Side-chain swaps in a minibinder against a BlaI/MecI/CopY family transcriptional regulator

The target, a bacterial BlaI/MecI/CopY family transcriptional regulator, had the sequence MPDHPAINDTEWDILSELWTVERATARELADRLRASRGWAYSTVKTMLDRMVKKGLVHARQVGNVWEYTPAVQPDTARRGAWRRFVDAAFGGAMAPALEFIATDARLTRSQREKLRRLLDEGASTSARDRLGDQQP

The starting design, a 66-residue minibinder, had the sequence MEELIARIRSMPPETRRRIAVRYHLYKKFGIPPDPEGAELMREMAEKGLQSDRSIQRIMRVLLAPD

Here is the predicted structure of the unmutated complex.
């Protein structure tokens, strides 16, 4: 069972691009992130180097360039991020966190369904059935 | 930054928690933010407060106990 370190917002943005393209050079990622976030190449390269050491990204030499791939899958990263957020915002109390999502977060039914689907990615069908049974 | 923090601290605690929860859902799951969260993100972008340090500071203030 993979353990992954905490993923901050900058690292998340890089991983999100990598999840979209599946693999990329530092230049390709920097070009995409410059267009969407305004980040400089040096920022992206520095973050990639740290993320390789941290275990969030794999680097492989392909010819004369380094190619990067994600080391953490999207559903695993989302579950880990959710757990860390519940720790920070709800003191680790999962039931109050879920109750807040169901009521006080003011999500539409469609938004709750989207959230349930994303949390269930990579999970069995029975997990989705249990979550669906409990919704008001 | 100080002006933004002061405004966040003036919000009701339930509003701050909702903004933090909705920001997390937007950032990690792509679920659109609520109006208060969208405004906060707009202001952060206008002020150039998009670094991890700035975001973490804002989140800490949103989630701080009263």
């Amino acid at each position: 069972m993979p353990d992954h370190p905490a993923i901050n917002d900058t690292e998340w943005d890089i991983l999100s691009e990598l999840w979209t393209v599946e693999r990329a050079t530092a230049r390709e990622l920097a070009d995409r992130l410059r267009a969407s976030r305004g980040w400089a190449y040096s920022t992206v390269k520095t973050m990639l180097d740290r993320m390789v050491k941290k275990g969030l990204v794999h680097a492989r030499q392909v010819g004369n360039v380094w190619e990067y791939t994600p080391a953490v899958q999207p559903d695993t990263a989302r579950r880990g991020a959710w757990r860390r957020f519940v720790d920070a915002a709800f003191g680790g109390a999962m039931a109050p966190a879920l109750e807040f999502i169901a009521t006080d977060a003011r999500l539409t039914r469609s938004q709750r369904e989207k959230l349930r689907r994303l949390l269930d990615e990579g999970a069995s069908t029975s997990a989705r059935d249990r979550l669906g049974d409990q919704q008001p | 930054m100080e002006e933004l923090i002061a405004r966040i601290r003036s919000m009701p605690p339930e509003t701050r928690r909702r903004i933090a929860v909705r920001y997390h859902l937007y950032k990690k799951f792509g679920i659109p933010p609520d109006p208060e969260g969208a405004e906060l993100m707009r202001e952060m972008a206008e002020k150039g407060l998009q670094s991890d340090r700035s975001i973490q500071r804002i989140m800490r203030v949103l989630l701080a106990p009263d």

The site combined an acidic patch around the target's Asp9 and Asp13, a hydrophobic surface including Trp82, Phe85, Phe90, Phe100 and Leu115, and exposed backbone near Ala105 and Arg106. The binder met it mainly through its second helix, helped by the following loop and the fourth helix. All structures and binding effects described here came from computation, not experiment. Each mutant was compared with the reference, the best design up to that point.

The first mutant had serine in place of the binder's Arg18 and alanine in place of Met59, and it ranked far worse. No reliable binding arrangement emerged. Arg18, in the second helix, had lain against the target's Ala105 and Arg106, whereas Met59, in the fourth, only grazed the target's Phe85. Losing the long arginine seemed the likelier cause, although the swaps were not separated.

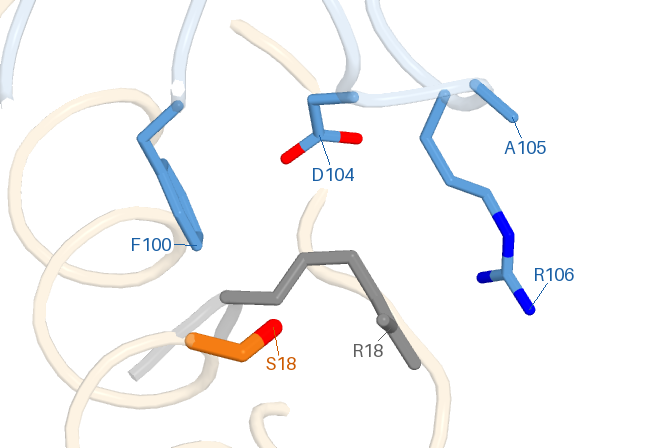
Serine in place of binder Arg18, with the old side chain gray, the new one orange and target Phe100, Asp104, Ala105 and Arg106 blue. Dashes in these pictures mark polar contacts in a single prediction; the text goes by what most predictions agree on, which may be fewer bonds.

With arginine in place of the binder's Lys28, predicted affinity rose. This second-helix position kept its salt bridge to the target's Asp9 and its contacts with Trp12 and Ala81, and added a hydrogen bond to the backbone of the target's Ile7. Arginine's broad guanidinium group can serve several acceptors at once, which probably explained the gain. This mutant became the reference.

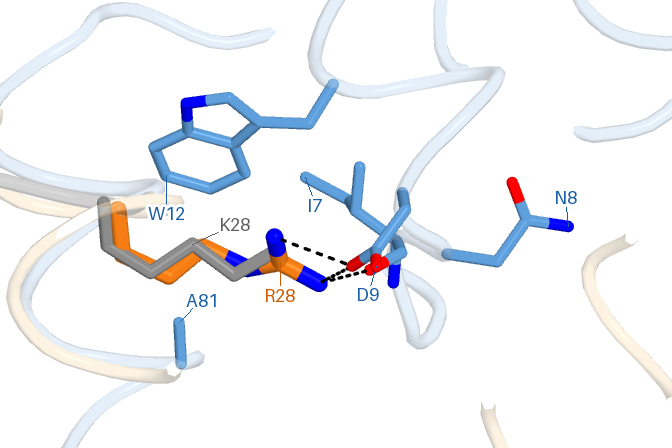
Arginine in place of binder Lys28, beside target Ile7, Asn8, Asp9, Trp12 and Ala81.

Arginine in place of the binder's Val21, together with lysine in place of Arg28, was computed to be highly unfavorable. The complex could not be modelled with confidence. Val21 had nestled among the target's Phe85, Phe90 and Phe100, a poor environment for a long, charged side chain. Because the starting design had accommodated Lys28, most of the damage probably came from position 21.

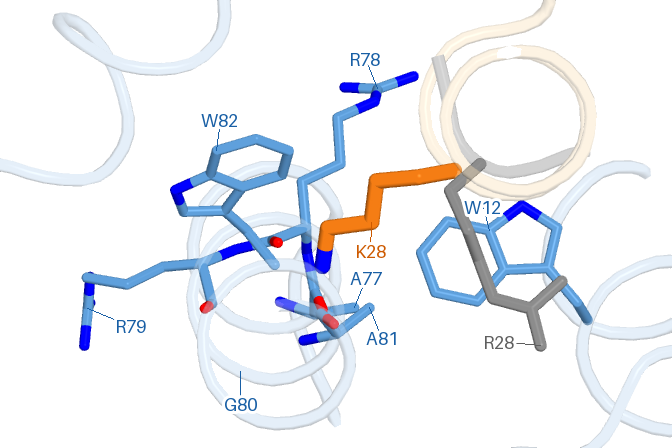
Lysine in place of binder Arg28, laid onto the earlier design's pose, near target Trp12, Arg78, Ala81 and Trp82.

Glutamate in place of the binder's Gln50 left the ranking essentially unchanged. Neither side chain at this loop position made lasting contact with the target, so the added charge apparently had little to act on. The reference was retained.

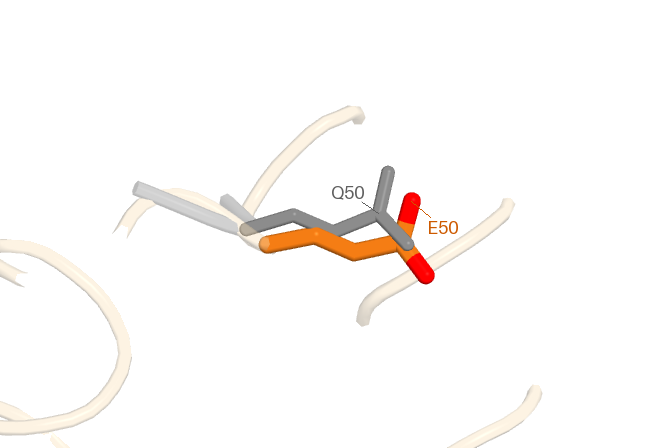
Glutamate in place of binder Gln50, with no target residue close enough to be drawn.

A mutant with glutamine in place of the binder's Arg18 and glutamate in place of Lys27 was expected to be a much weaker binder. Its position on the target was left uncertain. Lys27, in the second helix, had formed a salt bridge with the target's Asp13 and rested against Asp9, so glutamate would have brought negative charge into an acidic patch. Glutamine may also have failed to replace Arg18 against the target's Phe100, Ala105 and Arg106.

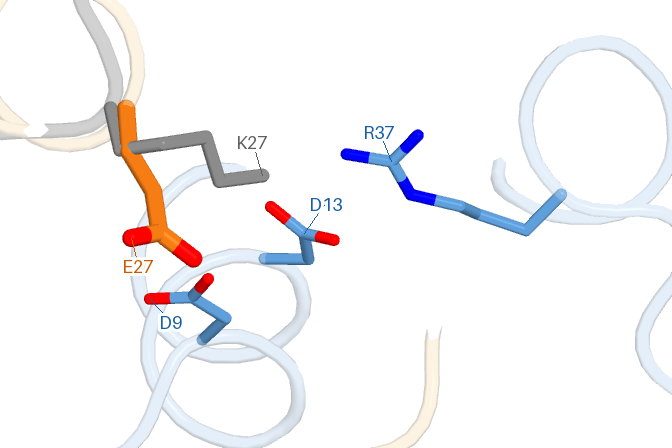
Glutamate in place of binder Lys27, laid onto the earlier design's pose, near target Asp9, Asp13 and Arg37.

The next mutant carried arginine in place of both Glu14 and Lys27 in the binder's second helix, and it ranked better. Arg27 kept the salt bridge to the target's Asp13 and added both a salt bridge to Asp9 and a hydrogen bond to its backbone, despite the nearby positive charge of the target's Arg37. Arg14 reached the target's Asp104, where glutamate had only brushed Phe100. The binder's Tyr23 lost some packing against Asp9. Both swaps plausibly suited their acidic surroundings, and both were carried forward.

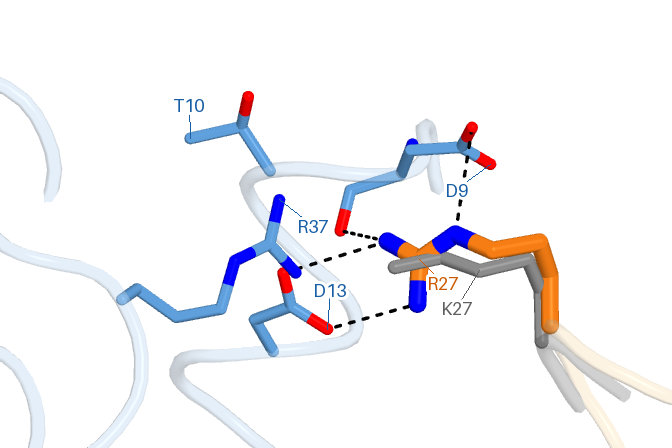
Arginine in place of binder Lys27, beside target Asp9, Thr10, Asp13 and Arg37.

Histidine in place of the binder's Leu25, tyrosine in place of Arg27 and arginine in place of Ile55 made predicted affinity fall steeply. No dependable model of the complex resulted. Leu25 had rested against the target's Leu107 and Leu115, which offered little to a polar ring, and tyrosine could not reproduce the salt bridges of Arg27. Ile55 had only skimmed the target's Asp9. The loss could not be assigned to any one swap.

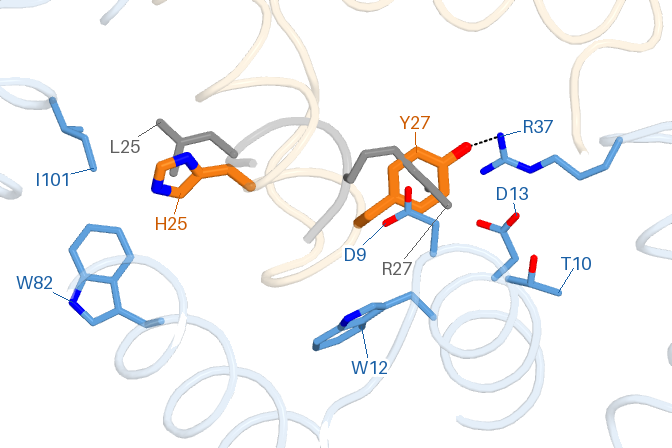
Tyrosine in place of binder Arg27 and histidine in place of Leu25, with target residues including Asp9, Asp13, Trp82 and Ile101.

Glycine in place of the binder's Tyr23 ranked far worse. The tyrosine's hydrogen bond to the target's Asp9 disappeared, and the binder's Arg27 lost its packing and backbone hydrogen bond with Asp9 as well as its salt bridge to Asp13. Tyr23 therefore seemed to support the neighboring polar network. Glycine, being flexible, may also have loosened the second helix.

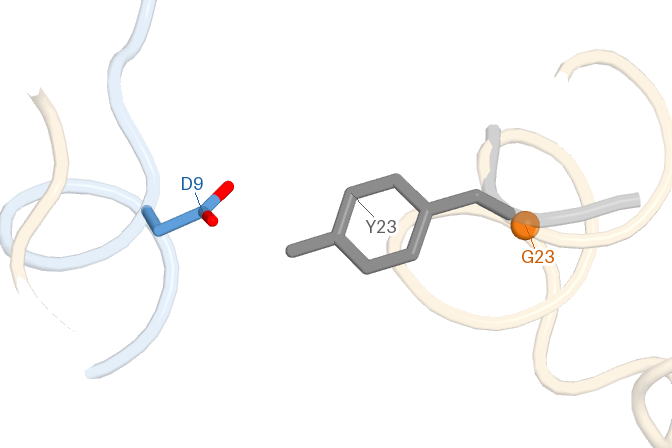
Glycine in place of binder Tyr23, near target Asp9.

Phenylalanine in place of the binder's His24, with asparagine in place of Asp52, was computed to be favorable. Phe24 met the same target residues as histidine had, Ala81, Trp82 and Phe85, but its nonpolar ring was probably a better match for them. Asn52, in the fourth helix, kept a hydrogen bond to the target's Asn8 and added bonds to Thr10, while removing a negative charge near the acidic patch. The binder's Gly30 lost its backbone hydrogen bond to the target's Lys114. The pair entered the reference together, with their shares of the gain unresolved.

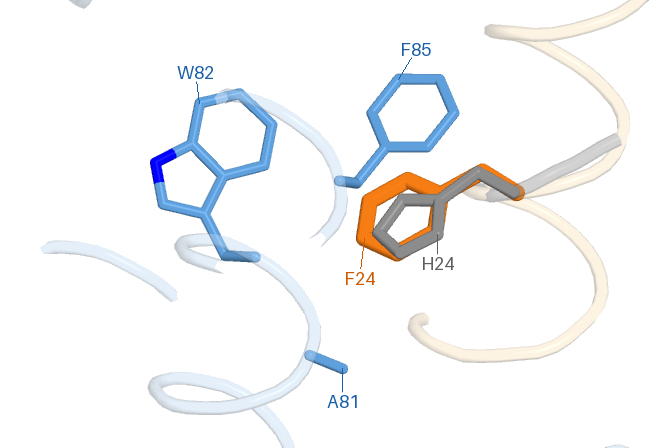
Phenylalanine in place of binder His24, against target Ala81, Trp82 and Phe85.

Alanine in place of the binder's Ser10, glutamate in place of Pro13 and alanine in place of Gly37 gave what was expected to be a stronger binder. None of these positions, in the first, second and third helices respectively, engaged the target before or after, so direct contacts did not explain the result. The new residues all favor helices and may have steadied the fold. Elsewhere, the binder's Gly30 regained its bond to the target's Lys114 and Ile55 settled against the target's Asp9, while Asn52 lost its bond to the backbone of the target's Thr10. All three swaps were kept.

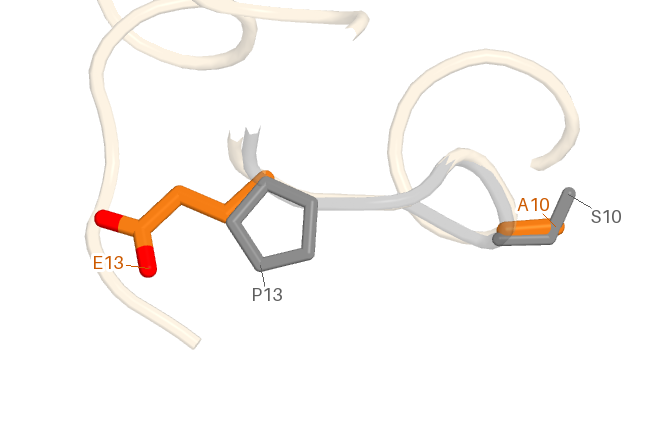
Alanine in place of binder Ser10 and glutamate in place of Pro13, with no target residue close enough to be drawn.

Predicted affinity fell with glutamine in place of the binder's Arg22 and glycine in place of Arg27. Arg22, in the second helix, had hydrogen-bonded to the backbone of the target's Ala105 and Arg106 and leaned on Ala105 and Leu107. The shorter glutamine kept only the bond to Ala105. Gly27 gave up the salt bridges to the target's Asp9 and Asp13. Either loss could have contributed.

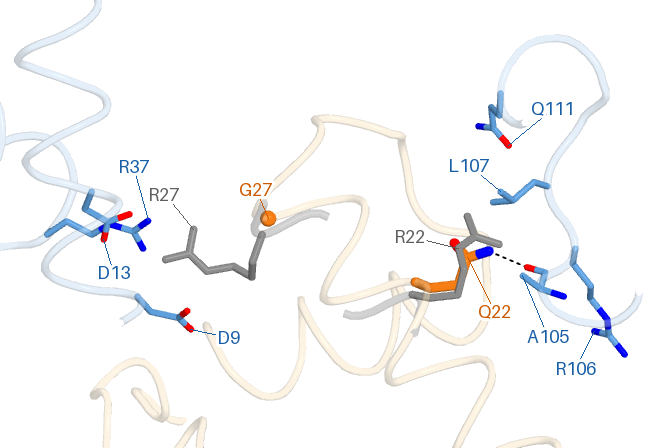
Glutamine in place of binder Arg22 and glycine in place of Arg27, with target residues including Asp9, Asp13, Ala105 and Arg106.

Another mutant combined asparagine in place of the binder's Arg22, lysine in place of Arg27 and aspartate in place of Asn52, and it ranked worse. Asn22 was apparently too short to stay in contact with the target. Lys27 kept the salt bridge to the target's Asp13 but not the one to Asp9. Asp52 still hydrogen-bonded to the target's Asn8 and Thr10, so the contacts pointed more toward the two lost arginines.

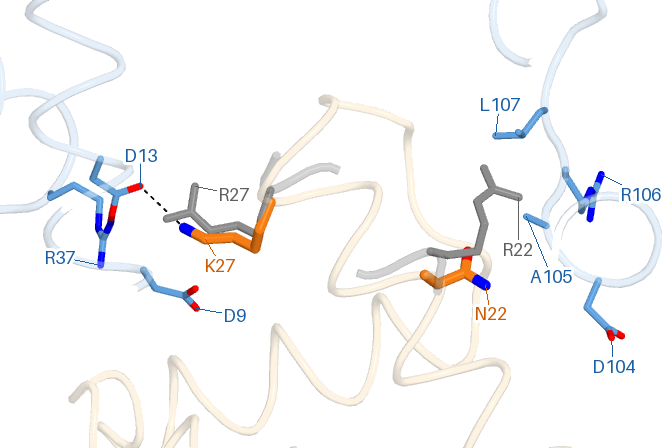
Lysine in place of binder Arg27 and asparagine in place of Arg22, with target residues including Asp9, Asp13, Ala105 and Arg106.

Tyrosine in place of the binder's Arg27 and glutamine in place of Arg28 were together computed to be strongly unfavorable. Tyr27 still hydrogen-bonded to the target's Asp13 and the backbone of Asp9, but Gln28 retained only the contact with the target's Trp12. The salt bridges to the acidic patch were gone, as was the bond to the backbone of the target's Ile7. Neutral hydrogen bonding appeared to be a poor substitute for positive charge here.

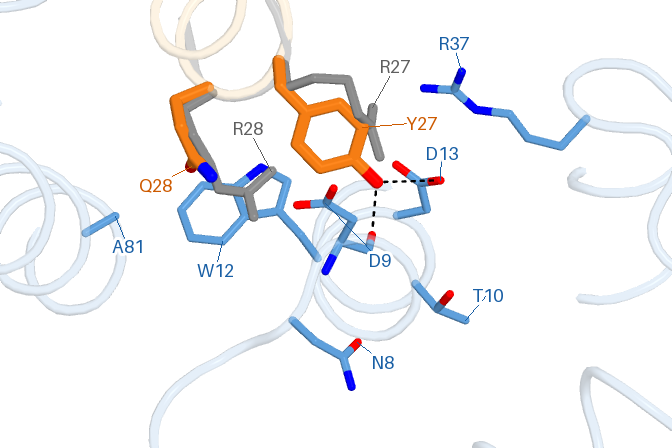
Tyrosine in place of binder Arg27 and glutamine in place of Arg28, with target residues including Asp9, Trp12, Asp13 and Ala81.

With glutamine in place of the binder's Arg14, phenylalanine in place of Tyr23 and leucine in place of Ile31, the mutant was expected to be a weaker binder. Gln14 traded a salt bridge with the target's Asp104 for a hydrogen bond. Phe23 lacked the hydroxyl that had bonded to the target's Asp9, and the binder's Arg27 again lost its bond to that residue's backbone. In the loop, Leu31 touched the target's Lys114 instead of Gln111 and Leu115, and neighboring Gly30 lost its backbone bond. The smaller penalty than with Gly23 hinted that the ring itself had some value.

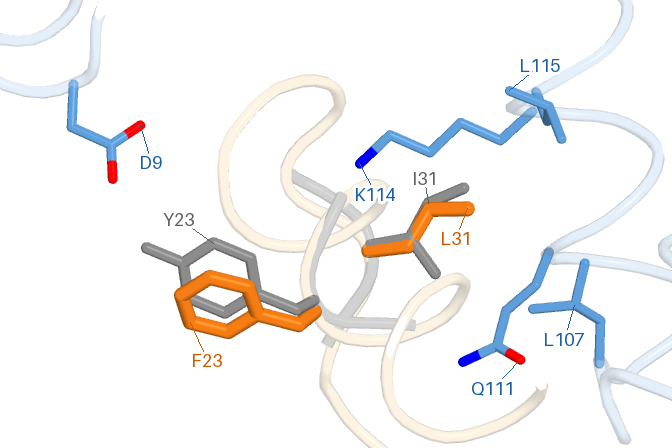
Leucine in place of binder Ile31 and phenylalanine in place of Tyr23, with target Asp9, Leu107, Gln111, Lys114 and Leu115.

Histidine in place of the binder's Arg17, alanine in place of Val21 and asparagine in place of Arg22 ranked far worse. All three shortened side chains on the second helix. His17 lost the hydrogen bond to the backbone of the target's Ala89, neither His17 nor Ala21 reached the target's Phe90, and Asn22 only grazed the target's Ala105. The combined loss of hydrophobic coverage and backbone bonding probably accounted for the drop.

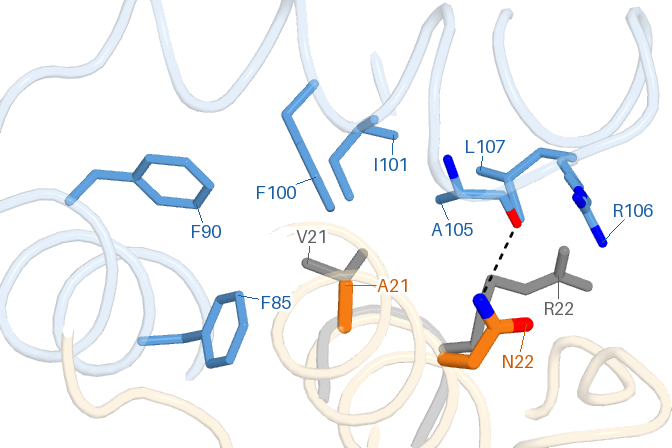
Alanine in place of binder Val21 and asparagine in place of Arg22, with target residues including Phe85, Phe90, Phe100 and Ala105.

Valine in place of the binder's Arg18, paired with tyrosine in place of Phe24, caused a large fall in predicted affinity. Val18 kept the contact with the target's Phe100 but lost Asp104, Ala105 and Arg106. Tyr24 preserved the ring contacts and added hydrogen bonds to the backbone of the target's Ala81 and Trp82. Neither those bonds nor relief of the like-charge pairing with the target's Arg106 rescued the mutant. Lost reach at position 18 was a plausible cause, although burying a hydroxyl may also have carried a cost.

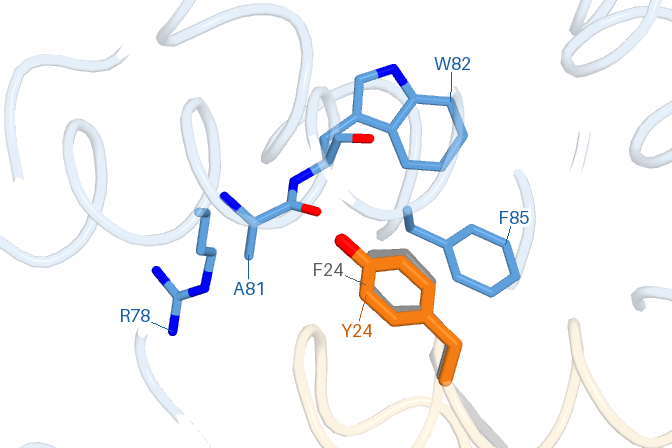
Tyrosine in place of binder Phe24, beside target Arg78, Ala81, Trp82 and Phe85.

Lysine in place of the binder's Ile31 was expected to give a far weaker binder. This loop residue left the target's Gln111 and Leu115 for Leu107, and the binder's Arg18 and Arg22 both lost their hold on the target's Arg106. A positive charge was probably ill suited to a partly hydrophobic spot near the target's Lys114, and the disturbance seemed to spread along the interface.

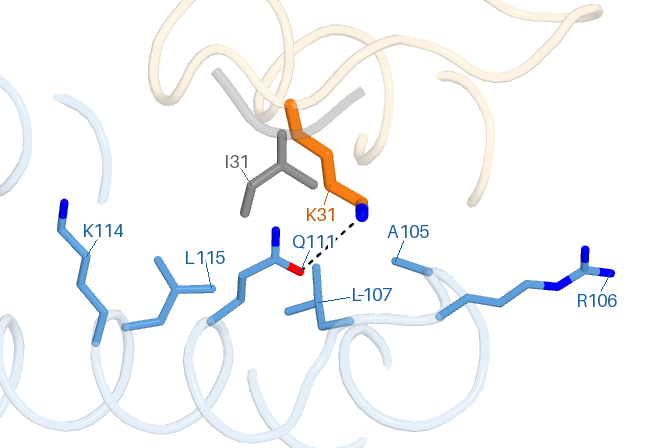
Lysine in place of binder Ile31, with target residues including Arg106, Leu107, Gln111, Lys114 and Leu115.

Glutamate in place of the binder's Arg14, with threonine in place of Ile55, ranked about level with the reference. Glu14 replaced the salt bridge to the target's Asp104 with a like-charge pairing, and Thr55 made only marginal contact with the target's Asp9. The binder's Asn52 regained a bond to the backbone of the target's Thr10. Unless these effects cancelled, both positions mattered little, suggesting that the earlier double-arginine gain owed more to position 27. Neither swap was kept.

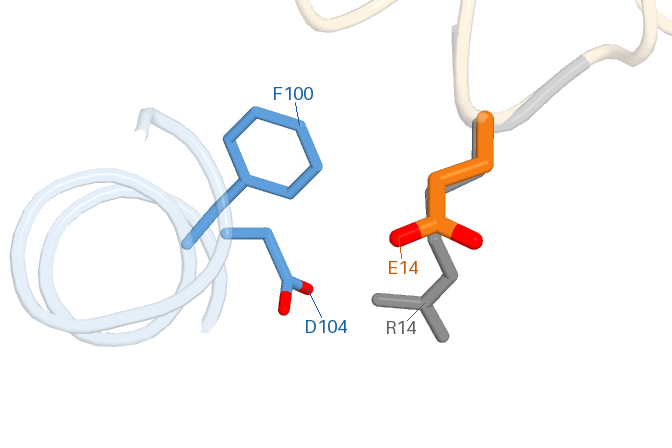
Glutamate in place of binder Arg14, near target Phe100 and Asp104.

The best design overall carried Ala10, Glu13, Arg14, Phe24, Arg27, Arg28, Ala37 and Asn52 in place of the starting residues. It ranked far better than the start, and its interface was predicted with confidence. Its sequence was MEELIARIRAMPERTRRRIAVRYFLYRRFGIPPDPEAAELMREMAEKGLQSNRSIQRIMRVLLAPD

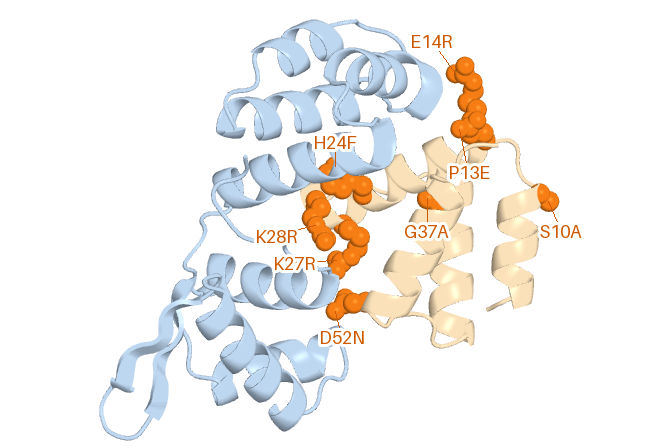
The whole final complex, with the target pale blue, the binder pale orange and side chains that differ from the start as orange spheres.

The predictions favored a binder whose second helix matched each part of the site. At the target's Asp9 and Asp13, they favored arginines at binder positions 27 and 28, supported by Tyr23, with Asn52 bonding to the target's Asn8 and Thr10. Across the hydrophobic surface, the preferred binder residues were Val21, Phe24, Leu25 and Ile31, alongside the untested Phe29. Long arginines at binder positions 17, 18 and 22 supplied packing, and those at 17 and 22 also bonded to target backbone. Helix-forming residues away from the interface appeared helpful, while binder positions 14, 50 and 55 seemed more tolerant. The predictions argued against charge at binder positions 21 and 31, neutral or acidic residues facing the target's aspartate pair, removal of the Tyr23 side chain and shortening of the interface arginines at 17, 18 and 22. Of these warnings, only those for positions 23 and 31 rested on single swaps.